Side-chain swaps in a minibinder against a Nitrososphaerota CARDB domain-containing protein

A tryptophan on an open strand edge marks this site, offering a binder both backbone hydrogen bonds and a broad aromatic ring. The target is a CARDB domain-containing protein from Nitrososphaerota, possibly one domain of it. All structures and binding effects here are computed, so experiments might disagree.

Target: MPLLFVVLLMQSQAQATDTILGEPTLVDANGMPISGHINVNQKFYIEATLTHQGNAEQQFVYIVQIADERGSTILLKWLGGEVGPGQMLNIAVSWTPAASGTYTIDTFLWDGIHAQNALDANKSVMVSIS

Starting 76-residue binder: EDLLKEGGEIDPDKSPEQLPFFVMVYLQKFYKSGMSRKQAIKGFKKRIGLLKDKRKALKVFLKEYEKSKKKHNWKD

A model of the two together, with the target as the first chain:
């Protein structure tokens, strides 16, 4: 009895990850990774690859939340869409930083703005703006 | 009406009806962390540091926190 329940729970967990949010990459307008400093007033994009292995269309919401060093939200943007079976999408949200400092960028993937169920674990990166 | 909005920026100071979404982004990160109610409130107060109406934001947070705790069998 106990081993059968463990196997069933593991199978359920695997199905819950049919849609995968990649780690965010900070890119320029041409989609090229930014390897140097990012300056105040320099527009850039928080890009992620979205991969869907499910058998049906999946609605998604890609959310980017940026916090300053105090932890205060300075930006919260989202982009919605659909991803089909076996599809991989590159999705991005822009930011033009107004002040120097170290910021935390969190990315989220939900099944809808109202449903708000996570399709994958949120991701986090830090960025220094000069 | 929601179908007309394929993306956007959330600004609770301009659109207070967006407060539940603003709160849920915070709670999504929180509910798997094991934080106490007190720790969640403290962290949320930092998150709203730049909002004009912090009392309204906190009120919405407490409402959504209790709903999320019940929905996910969140301990504490």

That tryptophan is target Trp78. A short binder strand pairs alongside it, while binder helix 1 covers target Ile63, Leu76, Phe108 and Trp110. Each variant carries swaps in the binder and is compared with the parent sequence, meaning the best so far.

1. G8M+K71A. Binder Gly8 pairs with the backbone of target Trp78, and Lys71 in helix 3 grazes target Ala115 and Asn117. Predicted binding is essentially unchanged, so the parent sequence stays. Met8 leans on the tryptophan and Ala71 makes no lasting contact. The binder shifts, gaining packing but losing a backbone bond to target Gly80, perhaps an even trade.

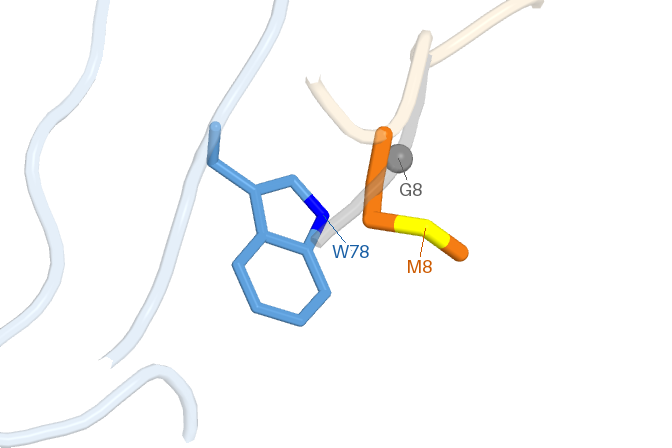
G8M beside target Trp78, with the old side chain gray, the new one orange and target residues blue. Here and below, any dashes link polar atoms that lie close in one sampled model; only those that persist from model to model count as bonds in the text.

2. L50W. Leu50, in a binder loop, rests against target Ser72. This variant ranks far lower. No reliable bound arrangement emerges, suggesting that the indole is too bulky beside this target loop.

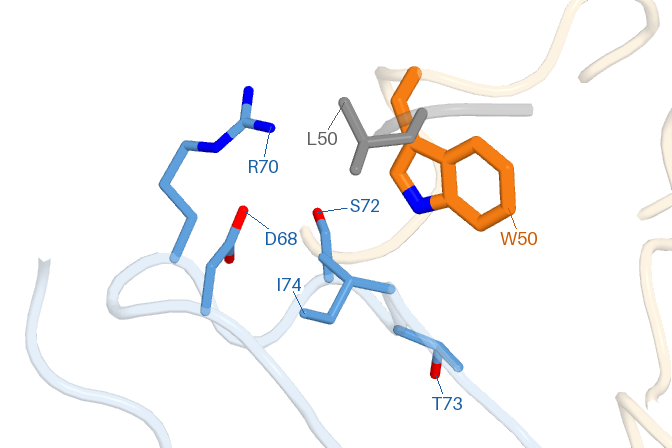
L50W near target Arg70, Ser72 and Ile74.

3. K32E. Lys32 on binder helix 1 has no stable target partner. Predicted binding is improved, and K32E joins the parent sequence. Glu32 packs against target Ala121 and hydrogen-bonds to the Asn122 backbone, while binder Gln28 gains a bond to the backbone of target Asp120. Anchoring the helix to this loop probably explains the gain.

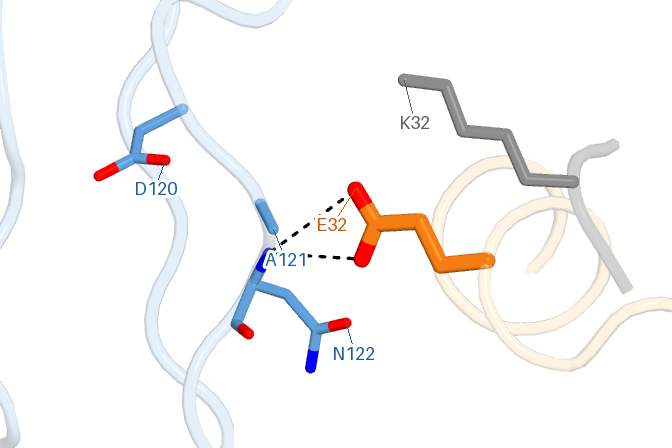
K32E with target Asp120, Ala121 and Asn122.

4. F22V+N73L. Phe22 on binder helix 1 lies against target Thr73; binder loop residue Asn73 has no regular contact. The predicted effect is strongly negative. Val22 only brushes target Leu76, and Leu73 stays unengaged. Lost aromatic packing is the likelier cause, though neither swap is tested alone.

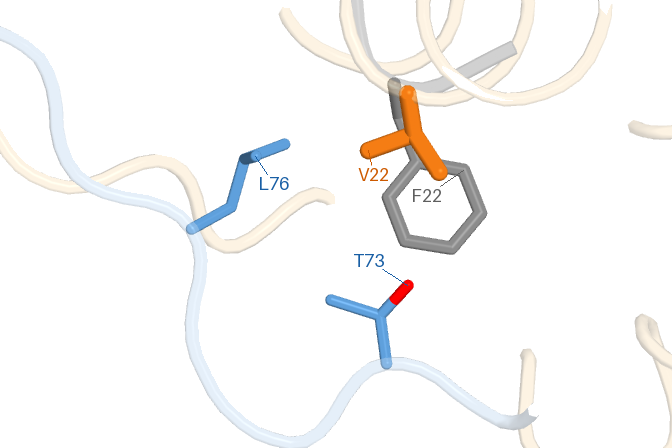
F22V with target Thr73 and Leu76.

5. E9A+K46Q. Glu9 on the binder strand lies along target Lys77, and Lys46 on helix 2 skims target Arg70 and Ser72. The pair ranks much worse. Gln46 makes a backbone hydrogen bond to target Ser72, but Ala9 hardly reaches the target. A long acidic side chain may suit the neighboring lysine, although either swap could be responsible.

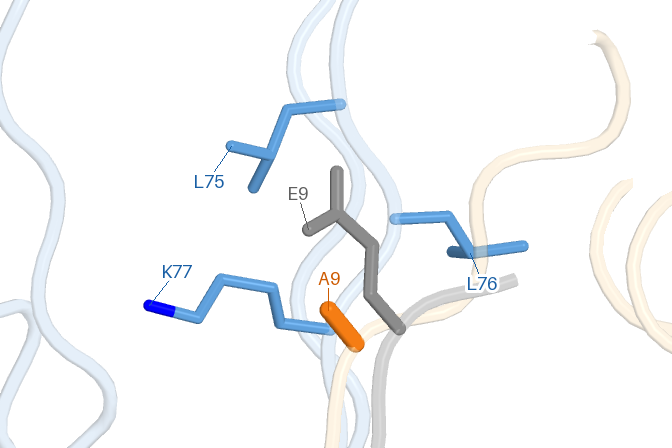
E9A opposite target Leu75, Leu76 and Lys77.

6. M24S. Met24 on binder helix 1 touches target Trp110 and Gln116. The ranking hardly moves, and methionine stays. Ser24 still meets the tryptophan and hydrogen-bonds to the glutamine, which may compensate for its smaller surface.

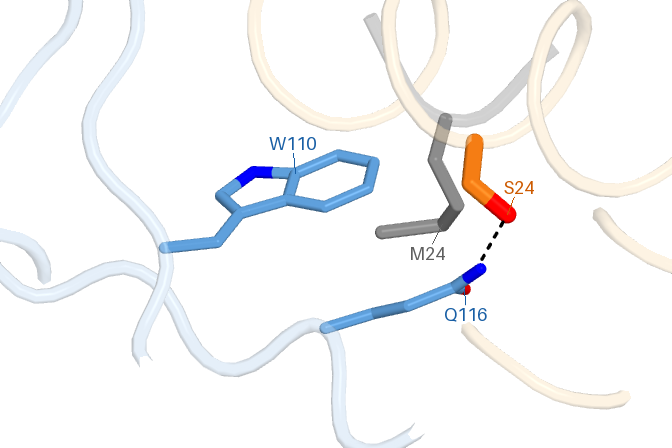
M24S with target Trp110 and Gln116.

7. D2Y+I10Y. Binder loop residue Asp2 has no steady partner; Ile10, just past the strand, nestles against target Leu76 and Trp78. Predicted binding is sharply reduced. Tyr2 remains free, while Tyr10 keeps the backbone bond and packing with the leucine but loses the tryptophan. That loss plausibly matters, though binder Leu50 also leaves target Ser72.

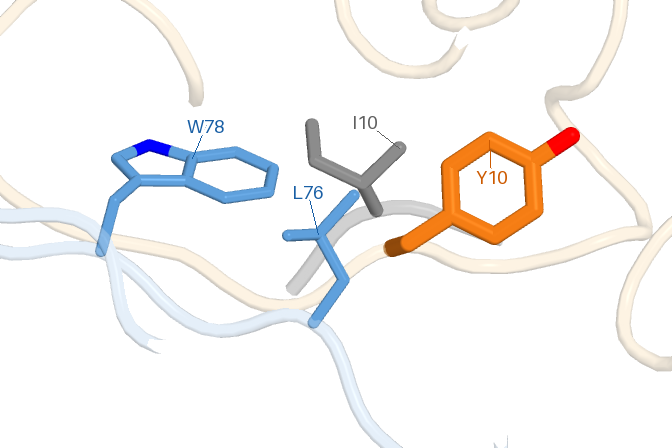
I10Y with target Leu76 and Trp78.

8. Q28V+K29Y. Both helix 1 residues contact target Phe108. Gln28 also hydrogen-bonds to target Trp110 and Asp120, while Lys29 bonds to target Gln65 and forms a salt bridge with Asp106. The variant ranks lower. In a shifted pose, Val28 touches target Trp110 and Tyr29 target Phe108, but that packing apparently cannot replace the polar links.

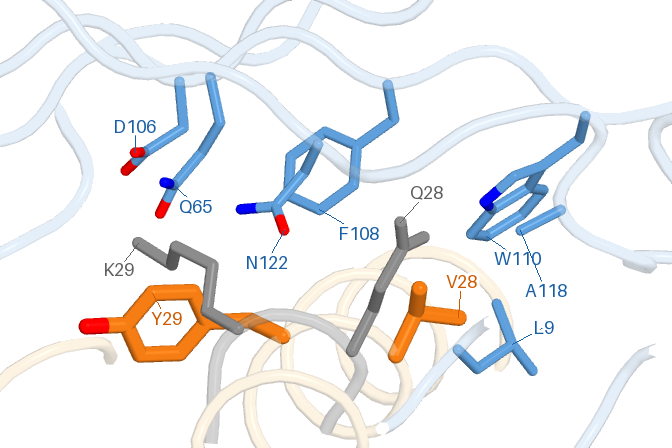
Q28V+K29Y among target Gln65, Asp106, Phe108 and Trp110.

9. I10W. Binder Ile10, which spans target Leu76 and Trp78, now changes alone. The result ranks far worse. Trp10 holds on to the leucine and reaches target Thr73 but, like tyrosine, abandons Trp78. A compact, branched side chain seems to fit here better than a large ring.

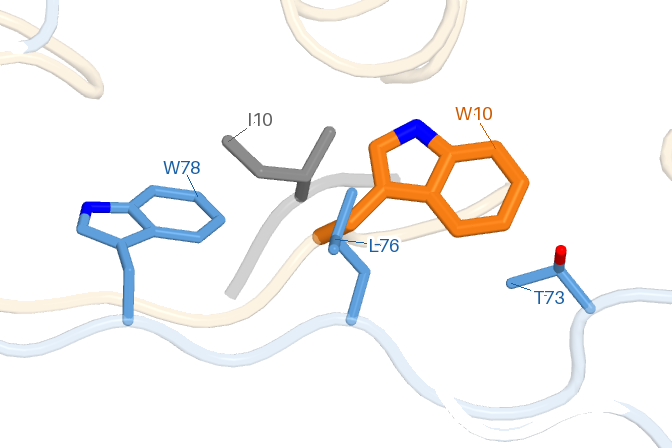
I10W with target Thr73, Leu76 and Trp78.

10. F21Y+I48M. Phe21 on binder helix 1 sits among target Ile63, Leu76, Trp78, Trp110 and Ile113; Ile48 on helix 2 grazes target Ser72. Predicted binding is reduced. Tyr21 trades that pocket for target His114 and Gln116, hydrogen-bonding to the histidine, and Met48 has no lasting contact. The hydroxyl probably resists burial in such greasy surroundings.

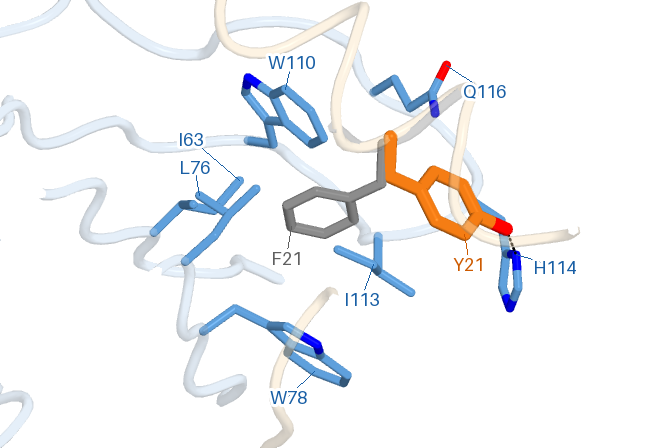
F21Y with target Leu76, Trp78, Trp110, His114 and Gln116.

11. D2L+V25M. Binder Asp2 is unengaged, whereas Val25 on helix 1 presses against target Leu76, Phe108 and Trp110. This combination ranks much lower. Its placement is too uncertain to assign contacts, but methionine may be too long for the space under the helix.

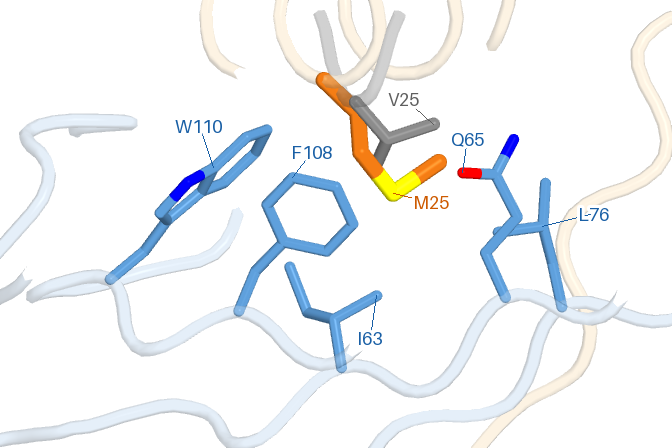
V25M with target Leu76, Phe108 and Trp110.

12. D2N+E32R. Binder Asp2 lacks a partner, and Glu32 holds target Ala121 and Asn122. The predicted effect is neutral, so neither swap is kept. Asn2 meets target Glu82, as does binder Lys5 through a salt bridge. Arg32 hydrogen-bonds to target Asn122, hinting that reaching this loop matters more than charge.

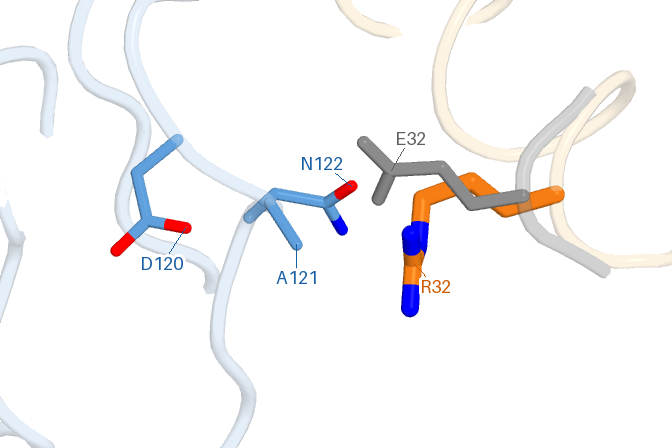
E32R beside target Asp120, Ala121 and Asn122.

13. G7L+V25W. Gly7 on the binder strand lightly touches target Trp78 and Leu79, and Val25 occupies the hollow between target Leu76, Phe108 and Trp110. Predicted binding is greatly reduced, with no dependable pose. Crowding at binder position 25 would explain both this and the methionine result, although each involves a second swap.

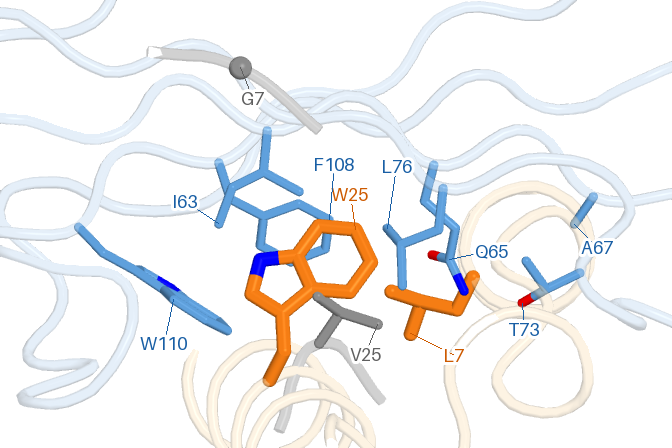
G7L+V25W laid onto the parent sequence's pose, with target Ile63, Leu76, Phe108 and Trp110.

14. K29P. Binder Lys29 engages target Gln65, Asp106 and Phe108. The variant ranks about level and is not carried forward. Pro29 retains only the phenylalanine contact, and binder Glu32 loses its hold. New contacts from binder Gln28 and Arg47 may compensate, so the salt bridge looks dispensable. The contacts do not explain why the helix tolerates proline.

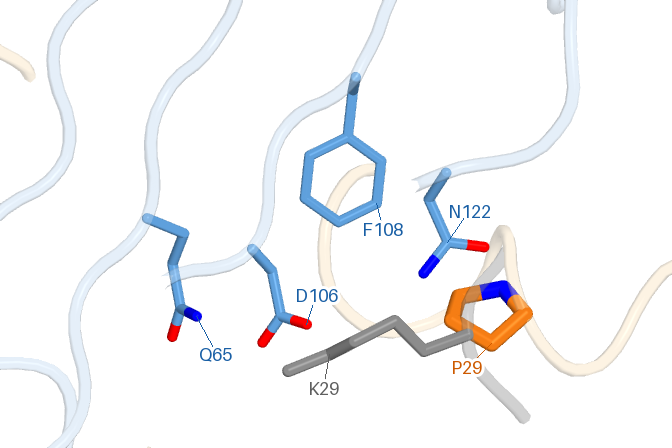
K29P with target Gln65, Asp106 and Phe108.

15. P20N+K46I. Pro20 on binder helix 1 only brushes target Gln116, as Lys46 does target Arg70 and Ser72. Together the swaps rank higher, and both enter the parent sequence. Asn20 hydrogen-bonds to the glutamine, while Ile46 packs against target Arg70 and Gly71 and bonds through its backbone to Ser72. Firming up two loose edges probably helps.

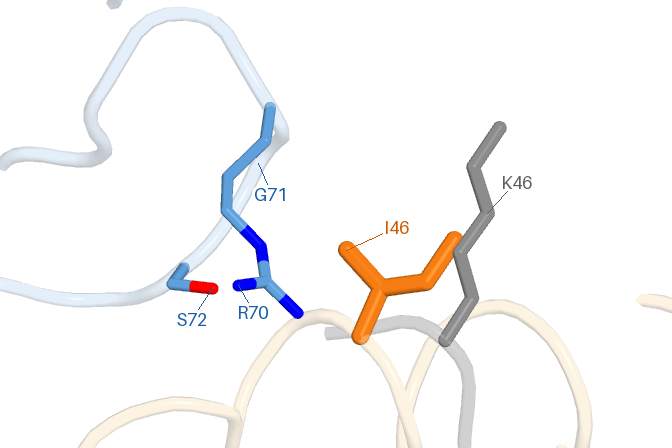
K46I with target Arg70, Gly71 and Ser72.

16. I46K. This restores lysine where binder Ile46 meets target Arg70, Gly71 and Ser72. Predicted binding is about unchanged, and isoleucine stays. Lys46 still contacts the glycine and serine, though binder Arg47 loses several contacts. By inference, P20N supplies more of the previous gain.

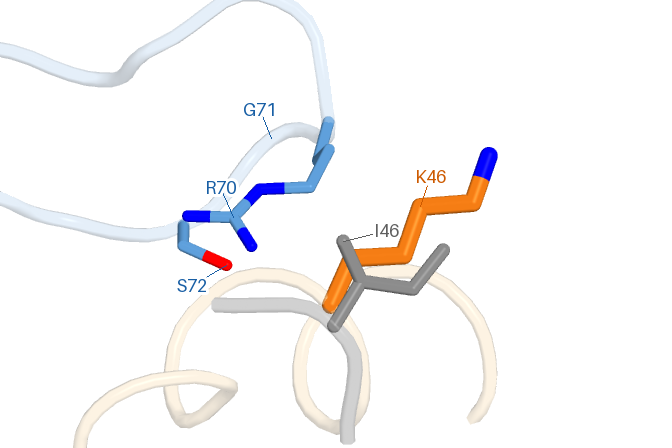
I46K with target Arg70, Gly71 and Ser72.

17. Y26N+S68Y. Neither Tyr26 on binder helix 1 nor Ser68 on helix 3 consistently touches the target. The predicted effect is positive, and both swaps are kept. Asn26 hydrogen-bonds to target Gln65, which binder Arg47 releases, and binder Lys71 gains a bond to target Asn117. Tyr68 remains unengaged, so the new amide pairing is the simplest explanation, though it is not isolated.

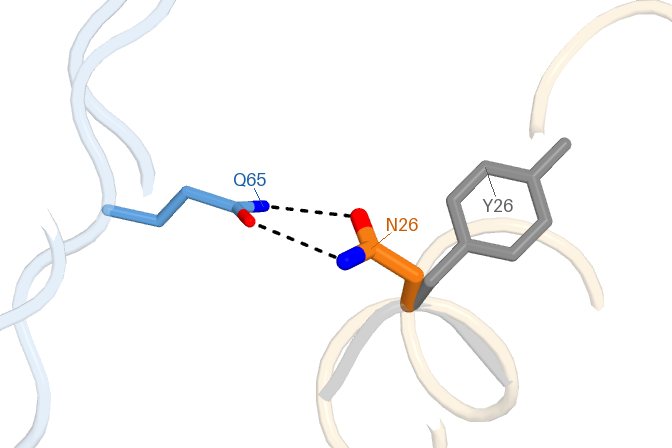
Y26N beside target Gln65.

18. F21Y+N26R. Binder Phe21 fills the hydrophobic pocket, and Asn26 bonds to target Gln65. This variant ranks far worse. Arg26 keeps that bond and adds target Thr73, but binder Arg47 loses a salt bridge to target Asp106. Tyr21 again turns to target His114, keeping only Ile113 from the pocket. Lost hydrophobic packing likely hurts both F21Y variants.

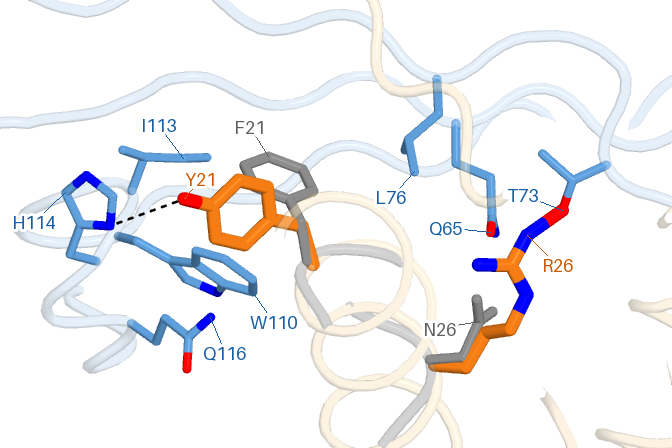
F21Y+N26R with target Gln65, Thr73, Ile113 and His114.

The best design is variant 17, which carries P20N+Y26N+K32E+K46I+S68Y. It ranks far higher than the start, with a confidently predicted interface.

Final sequence: EDLLKEGGEIDPDKSPEQLNFFVMVNLQKFYESGMSRKQAIKGFKIRIGLLKDKRKALKVFLKEYEKYKKKHNWKD

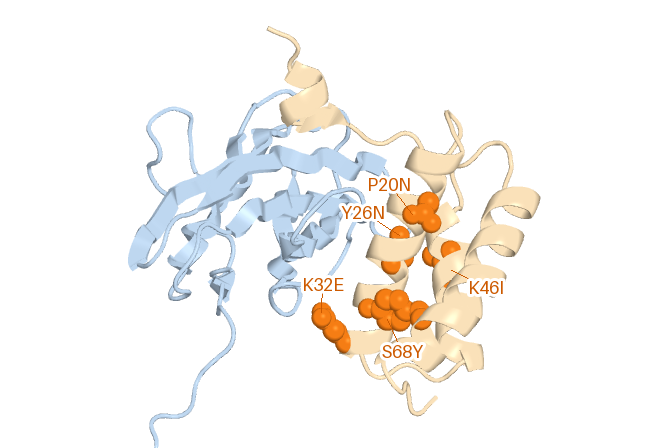
The final complex, with the target pale blue, the binder pale orange and side chains that differ from the start as orange spheres.

Against this target, the predictions favor backbone pairing along target Leu76, Trp78 and Gly80, beside a closely fitted hydrophobic core. On the binder, that means a branched aliphatic residue at 10, phenylalanines at 21 and 22, and a small valine at 25. Around the core they favor hydrogen-bonding side chains: binder Asn20, Asn26, Gln28 and Glu32 reach target Gln116, Gln65, Asp120 and Asn122, respectively. Binder positions 24 and 29 allow some variation, and 46 accepts lysine or isoleucine.

The clearest swaps to avoid put tryptophan at binder position 10 or 50. Paired swaps also argue against enlarging Val25, adding a hydroxyl to Phe21, shrinking Glu9 or Phe22, or removing the polar contacts at 28 and 29 together.